The target was a DUF2533 domain-containing protein from Fictibacillus, possibly just one domain of it.

Target sequence: MDVHYQISKHSDKQHKIVNEFLFWDQERERYIAEAVDAVQNGKEFSVEQINEVTERINKLAALNGITPSRKHVTEEMVLEHAKKR

The binder was a helical miniprotein of 92 residues.

Starting sequence: LSKLERLQRVVLEYMVKNGIISEKEAREIYAESPEKKFEKIEKIAEAFIEEVAKNGSSEEDKKRADTLMTLMAILEMAYKEYVKEKDEALSQ

This is the structural model for those sequences.
């Protein structure tokens, strides 16, 4: 395939938007993993940090048409995920 | 997970959301190597963009194609970096 996708003068902004999403999506996954690990080790856990990041992701998505939104995470979702291991 | 693989997931999620591929197709692509994922994503994106360009598509489809072109440009940059890093590792 010939390269048909060219970097435009708008691509710097779009690149920054995508990189911001990737950072927060990775952080969200890290916080979810920490919450699941806490449950599996009999420790207290919280979904607050997960959902602060979820809101950041969703505000970013609302301002652009490129990056996806993410679902709000409940305590029950974390507990259910921890049981699969 | 590499930057390339995270970007491939973003593009696949976009494609499913916008009806470009099915959820089943996306799951099959997710199971592939990064190189094969890139190849399949590129082929699908090119076909969709070409179809929109040829067929007098709706304004919504034109916007979807424009967004997909942007995502593919970013993905291609990440793929070139992935290949460069892989080649440098093999040269060690």
């Amino acid at each position: 395939m010939d390269v048909h996708y060219q970097i435009s003068k708008h691509s710097d902004k779009q690149h920054k938007i995508v990189n911001e999403f990737l950072f927060w999506d990775q952080e969200r996954e890290r916080y979810i993993a920490e919450a699941v690990d806490a449950v599996q080790n009999g420790k207290e856990f919280s979904v607050e940090q997960i959902n602060e990041v979820t809101e950041r992701i969703n505000k970013l998505a609302a301002l652009n048409g490129i990056t996806p939104s993410r679902k709000h995470v409940t305590e029950e979702m974390v507990l259910e995920h921890a049981k699969k291991r | 997970l590499s930057k390339l693989e995270r970007l491939q997931r973003v593009v696949l999620e976009y494609m499913v959301k916008n009806g470009i591929i099915s959820e089943k197709e996306a799951r099959e692509i997710y199971a592939e190597s990064p190189e094969k994922k890139f190849e399949k994503i590129e082929k699908i994106a090119e076909a969709f963009i070409e179809e929109v360009a040829k067929n007098g598509s709706s304004e919504e489809d034109k916007k979807r194609a424009d967004t997909l072109m942007t995502l593919m440009a970013i993905l291609e940059m990440a793929y070139k970096e992935y290949v460069k890093e892989k080649d440098e590792a093999l040269s060690q």

The site on the target combined a helical stretch, from H10 to E29, with a loop running from G65 to R70. Both parts mixed hydrophobic residues with polar and charged ones, and the binder faced them with helices 1 and 4. All structures and binding effects here are model predictions, and experiments might show otherwise. Each variant was made from the best design so far, called the reference, and compared with it.

The first variant combined R6M and L7E in helix 1, where R6 had rested against target Q26 and L7 against target L22. It ranked far lower and was dropped. The model could no longer place the binder reliably. A carboxylate facing a leucine is a plausible cost, but its effect could not be separated from the loss of the arginine.

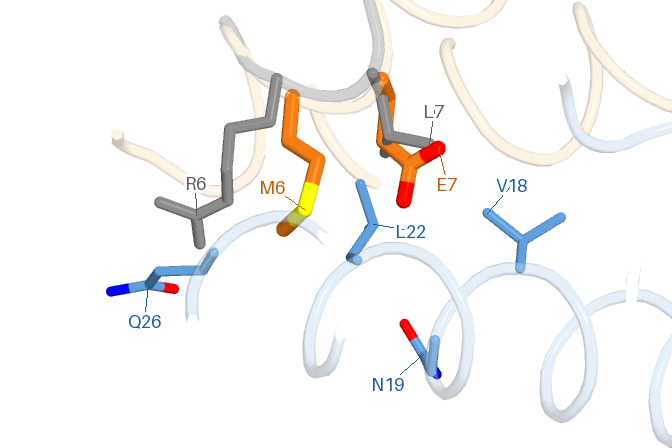
L7E and R6M are laid onto the earlier pose near target V18, N19, L22 and Q26, with old side chains gray, new ones orange and target residues blue. Throughout, dashed lines are the polar contacts of just the one model drawn; some don't hold up in repeat predictions, and the text doesn't count them.

R6N, on its own, replaced the arginine that lay against target Q26. Predicted affinity fell sharply, and the starting design remained the reference. No dependable binding arrangement emerged. Asparagine is polar but short and neutral, so the arginine's reach, its charge or both probably mattered.

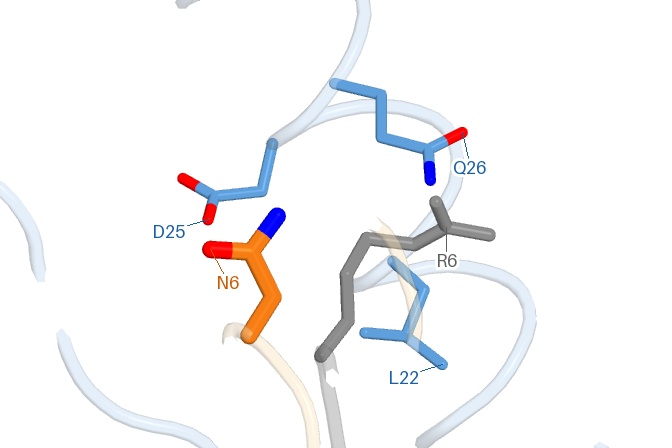
R6N is shown with target L22, D25 and Q26.

Next came K3R and Y79K. In helix 1, K3 had touched target L22, while Y79 in helix 4 had no lasting target contact. The predicted effect was positive, and this variant became the reference. R3 formed a hydrogen bond to target N19, K79 found no partner, and binder M69 lost its contact with target Y5. Arginine's broad, donor-rich tip may explain the gain, although neither mutation was tested alone.

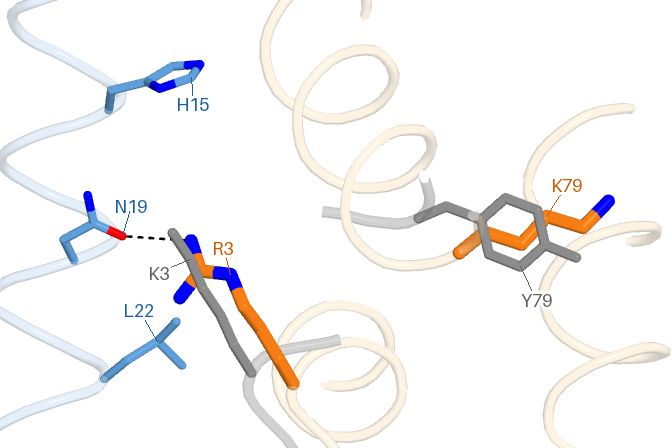
K3R and Y79K are shown with target H15, N19 and L22.

R9Y, E46G, E50D and L71W were made together. In the reference, R9 formed a salt bridge with target E29 and L71 leaned on target I66, while E46 and E50 in helix 3 had no steady partners. By the model, the variant was less likely to bind, so it was set aside. Y9 lost the bridge, whereas W71 reached target V18, I66 and T67 and hydrogen-bonded to the I66 backbone. The binder shifted, parting its E13, Y14 and T67 from target P68, I66 and Q14, respectively. Those losses may have outweighed the tryptophan's new contacts.

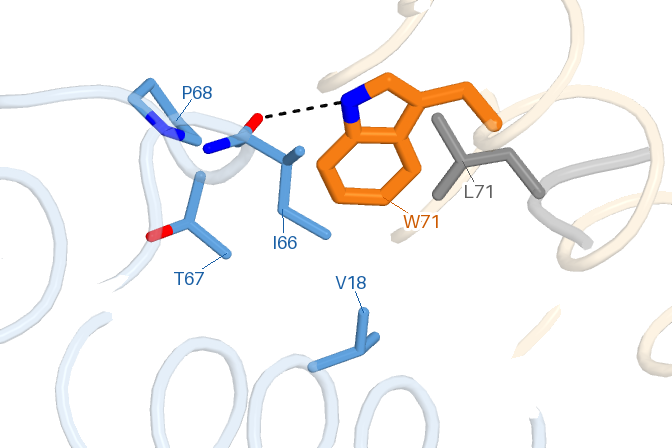
L71W is shown among target V18, I66, T67 and P68.

E13R and T70P altered both binding helices. E13 had touched target P68 and paired with target R70, and T70 had sat against target S11 and Q14, hydrogen-bonding to the latter. The predicted effect was strongly negative, and both were discarded. The model found no convincing complex. Either mutation could be responsible, since arginine would face another positive charge and proline tends to break helices.

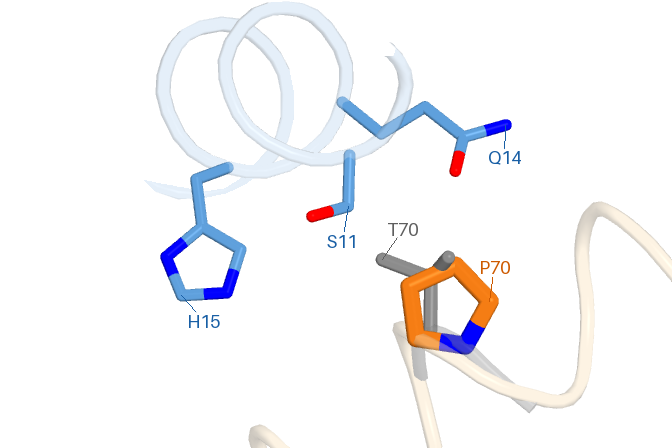
T70P is laid onto the earlier pose beside target S11, Q14 and H15.

Another variant joined R6A to M69K. In the reference, R6 lay along target Q26 and formed a salt bridge with target E29, while M69 had no persistent contact. Predicted affinity was lower, leaving the reference in place. A6 only grazed target L22, K69 engaged nothing, and binder T67 lost its hydrogen bond to target Q14. This again suggested a role for the long, positive side chain at position 6.

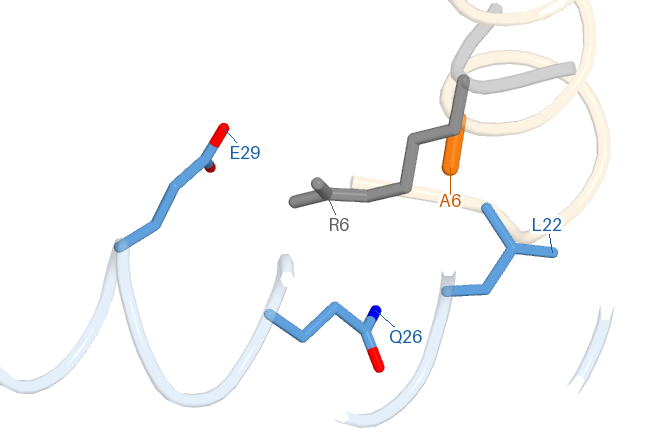
R6A is shown with target L22, Q26 and E29.

E13D shortened the acid that met target P68 and R70, and A45S changed a helix 3 residue with no regular target contact. The pair ranked lower and was not kept. D13 scarcely reached P68 and made no salt bridge, although binder R6 gained one with target D25. Keeping the charge was apparently not enough without glutamate's extra methylene.

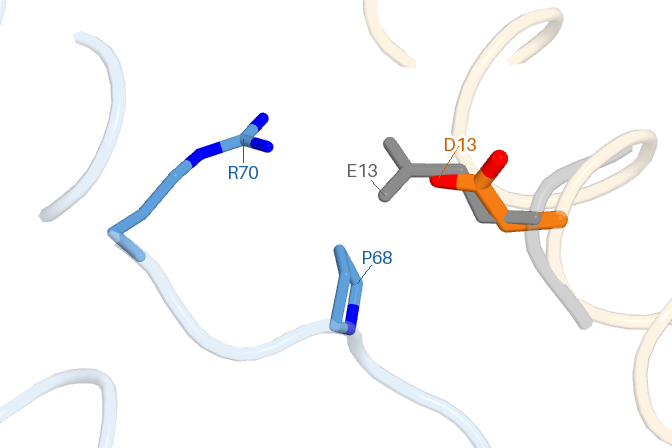
E13D is shown beside target P68 and R70.

V10N was tried with A45G, E46M and E76D. Of the original residues, only V10 consistently touched the target, at F21. The model judged this variant far less likely to bind, and it was rejected. Its position on the target was too uncertain to assign contacts. A polar amide probably suited the hydrophobic surface poorly, though glycine in helix 3 or the other mutations could have contributed.

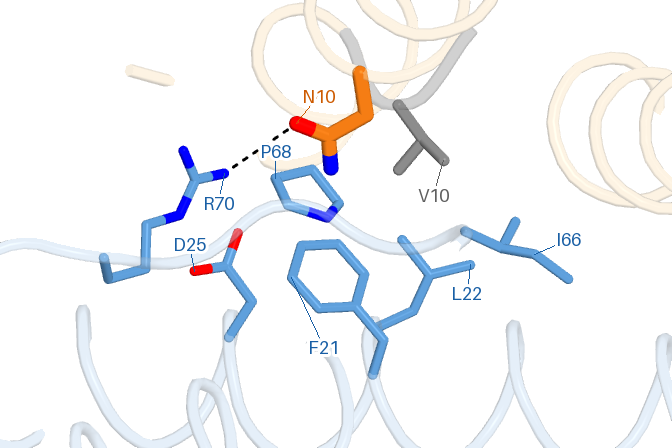
V10N is shown with target F21, L22, D25, I66, P68 and R70.

Y14W enlarged the helix 1 ring that rested on target G65 and I66, while E42V replaced a helix 3 residue with no stable partner on the target. Predicted affinity fell, so the reference stood. W14 still touched I66 and made a hydrogen bond to the G65 backbone. These contacts did not explain the decline, a reminder that an added hydrogen bond need not improve a design.

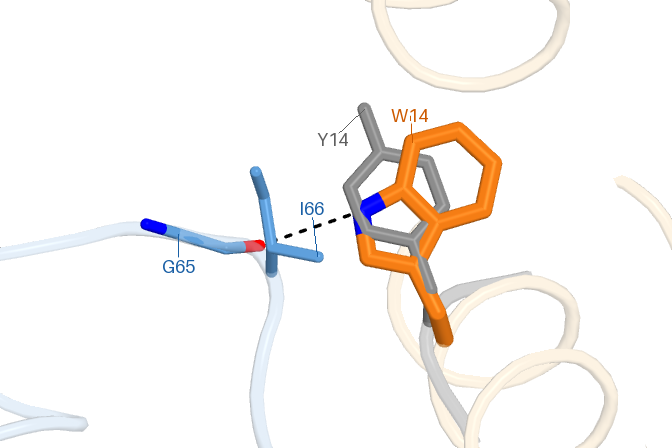
Y14W is shown next to target G65 and I66.

I74M changed a single helix 4 residue, which lay against target H15 and V18. Predicted affinity rose, and the mutation entered the reference. M74 touched the same residues. Its flexible, unbranched chain may have fitted that surface more comfortably, and methionine also generally favors a helix more than isoleucine does.

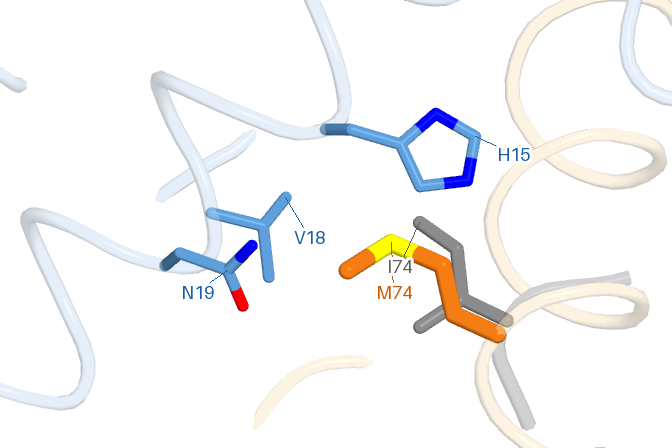
I74M is shown with target H15, V18 and N19.

V10L added a carbon to the helix 1 side chain facing target F21. This variant ranked higher and became the reference. L10 kept F21 and also reached target V18, T67 and P68. The longer hydrophobic side chain seemed to fill space between the target's helix and loop, engaging both at once.

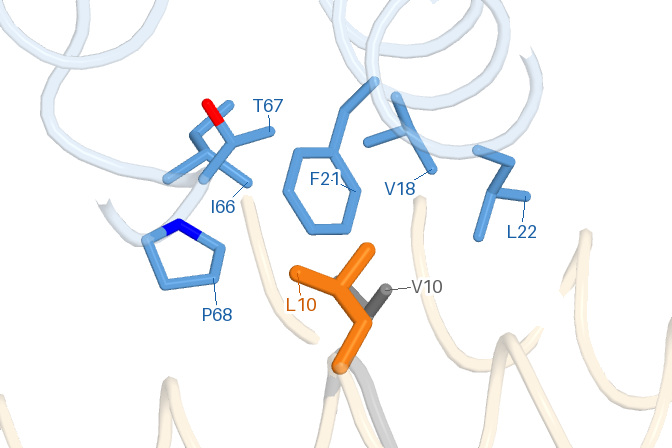
V10L is shown among target V18, F21, L22, I66, T67 and P68.

K36E and T67I followed. Binder K36, in helix 3, had no sustained target contact, whereas binder T67 hydrogen-bonded to target Q14 and touched target I66. Predicted affinity was essentially unchanged, and the pair was not adopted. I67 kept the I66 contact but could not make the hydrogen bond. Binder D66 formed one with Q14 instead, perhaps offsetting the loss.

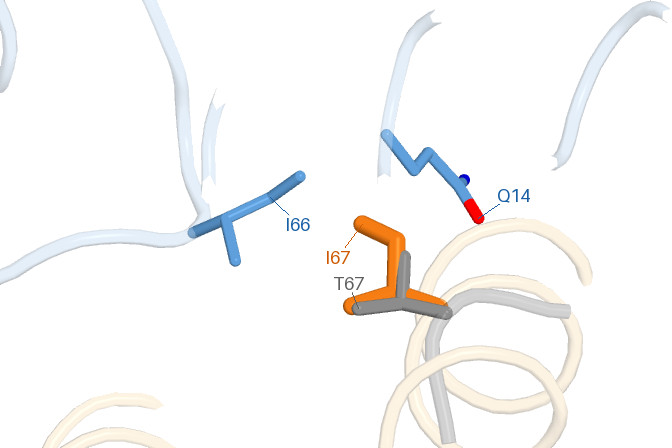
T67I is shown with target Q14 and I66.

T67F and T70Q replaced the helix 4 threonines that both hydrogen-bonded to target Q14, with T67 also touching target I66. Predicted affinity was much lower, and neither was retained. F67 lay against target Q14, V18 and I66, and Q70 against target S11. Both hydrogen bonds were gone, and binder L10 lost touch with the target's T67. The larger side chains may have crowded this patch while depriving Q14 of polar partners.

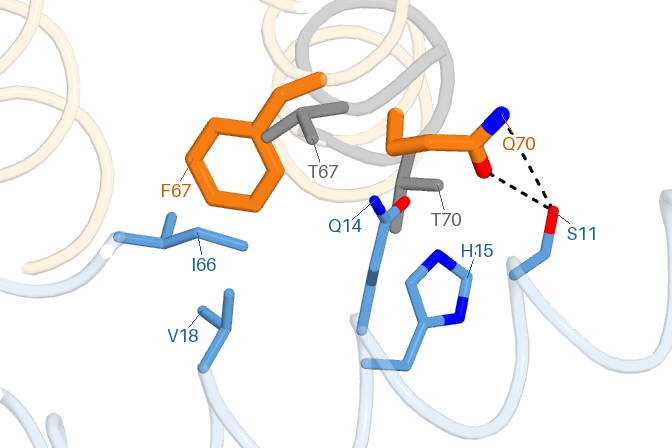
T70Q and T67F are shown with target S11, Q14, H15, V18 and I66.

K17A in helix 1 and R27N in helix 2 removed positive side chains that had no steady hold on the target. The predicted effect was about neutral, and the reference was kept. The replacements made no lasting contacts either, consistent with these positions contributing little to the interface.

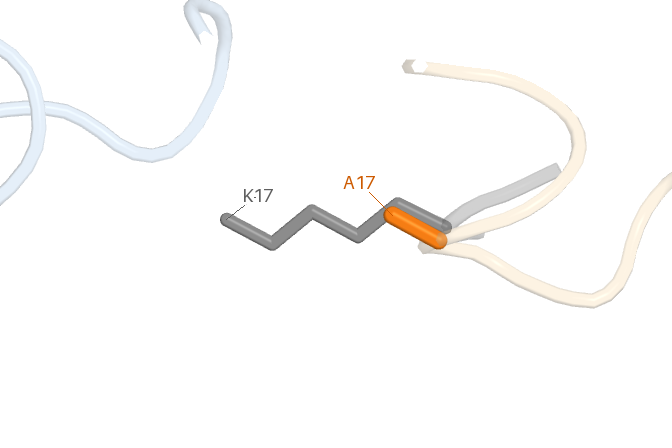
K17A is shown with no target residue near enough to draw.

T67I was then tested alone, replacing the threonine that met target Q14 and I66. It ranked about level with the reference and was not taken up. Isoleucine again preserved the I66 contact and gave up the hydrogen bond to Q14, so that particular bond appeared dispensable.

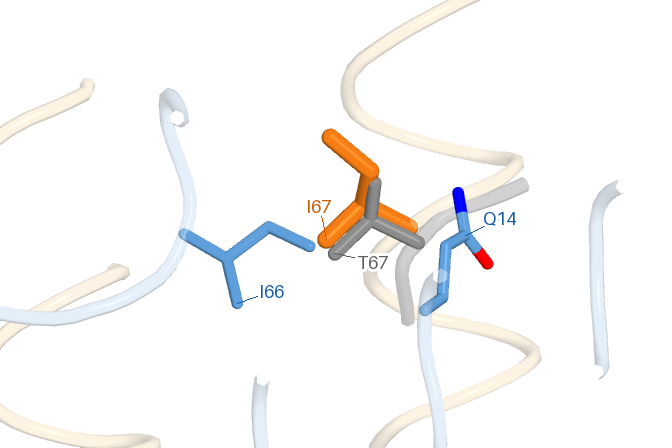
The lone T67I mutation is shown beside target Q14 and I66.

A further variant carried R6Q, Y14F, E50A and L71M. R6 had engaged target Q26 and E29, and Y14 target I66, while E50 and L71 had only brushed target M1 and V18, respectively. Predicted affinity fell steeply, and the set was discarded. Q6 kept Q26 but lost the salt bridge, and A50 had no partner. F14 made only glancing contact with target I66, as did M71 with V18 and I66, and binder L10 slipped off target T67. Losing the charge at position 6 was a likely contributor, in line with the earlier replacements there.

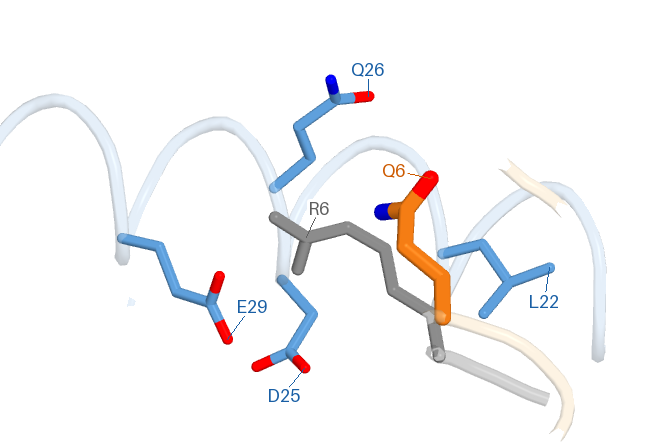
R6Q is shown with target L22, D25, Q26 and E29.

L1M, Y14F, Y30R and T67I were combined next. Binder Y14 and T67 had both touched target I66, and T67 had hydrogen-bonded to target Q14. Neither the terminal L1 nor Y30 in helix 2 had a steady contact. By the model, this variant was more likely to bind, and all four mutations passed into the reference. F14 and I67 both met I66, binder D66 gained a hydrogen bond to Q14, and binder M1 and R30 stayed unengaged. A more hydrophobic setting for I66 may have helped, but T67I alone had been neutral, and no single mutation could be credited.

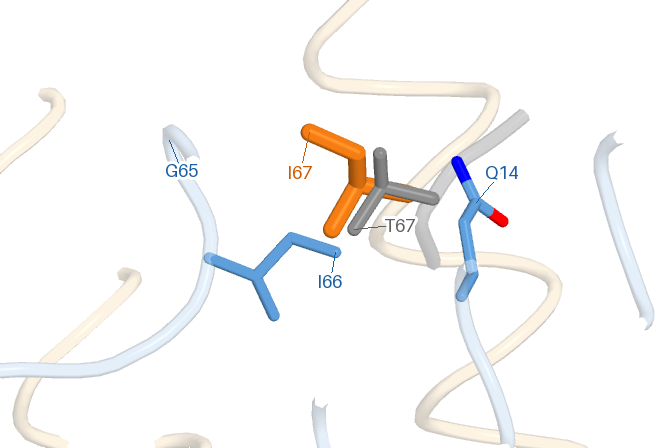
T67I is shown with target Q14, G65 and I66.

L10R replaced the leucine that sat among target V18, F21, T67 and P68. The variant ranked far below the reference and was rejected. The model gave no trustworthy placement for the binder, probably because burying a charge in this largely nonpolar patch was too costly.

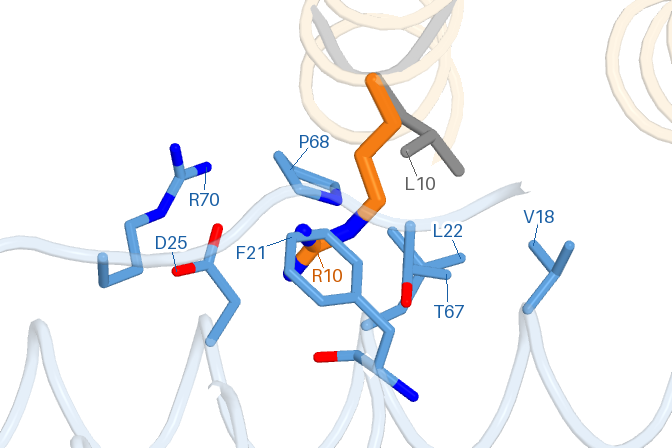
L10R is laid onto the earlier pose among target V18, F21, L22, D25, T67, P68 and R70.

The best design overall carried L1M, K3R, V10L, Y14F, Y30R, T67I, I74M and Y79K. It ranked far higher than the starting design, and its interface was predicted with confidence.

Final sequence: MSRLERLQRLVLEFMVKNGIISEKEAREIRAESPEKKFEKIEKIAEAFIEEVAKNGSSEEDKKRADILMTLMAMLEMAKKEYVKEKDEALSQ

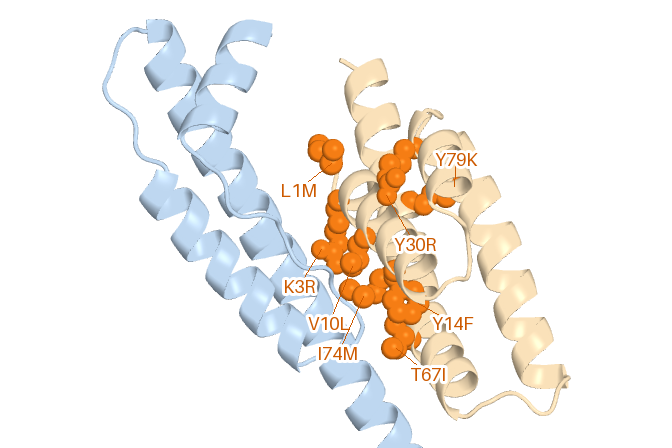
The final complex is shown with the target pale blue, the binder pale orange and the side chains that differ from the start as orange spheres.

Against this target, the predictions favor a hydrophobic center built from moderately sized side chains. Leucine at binder position 10 spans target V18, F21, T67 and P68, and methionine at 74 covers target H15 and V18. Each improved the design on its own. Around them, binder L7 meets target L22, L71 meets target V18, and F14 and I67 meet target I66, although threonine served about equally well at 67.

The predictions also favor long, complementary polar side chains along helix 1. Arginines at 6 and 9 pair with the acidic patch formed by target D25 and E29, glutamate at 13 reaches target R70, and arginine at 3 hydrogen-bonds to target N19. On helix 4, the small polar T70 and D66 supply hydrogen bonds to target Q14, with D66 also reaching target H10.

The clearest things to avoid are a positive charge at position 10 and a short, neutral replacement for R6. Variants with several mutations argue less directly against a polar residue at 10, an acid at 7, a shortened or reversed charge at 13, proline or glutamine at 70, tryptophan at 14 or 71, and phenylalanine at 67. Extra contacts from a bulky side chain are best weighed against whatever the rest of the interface loses.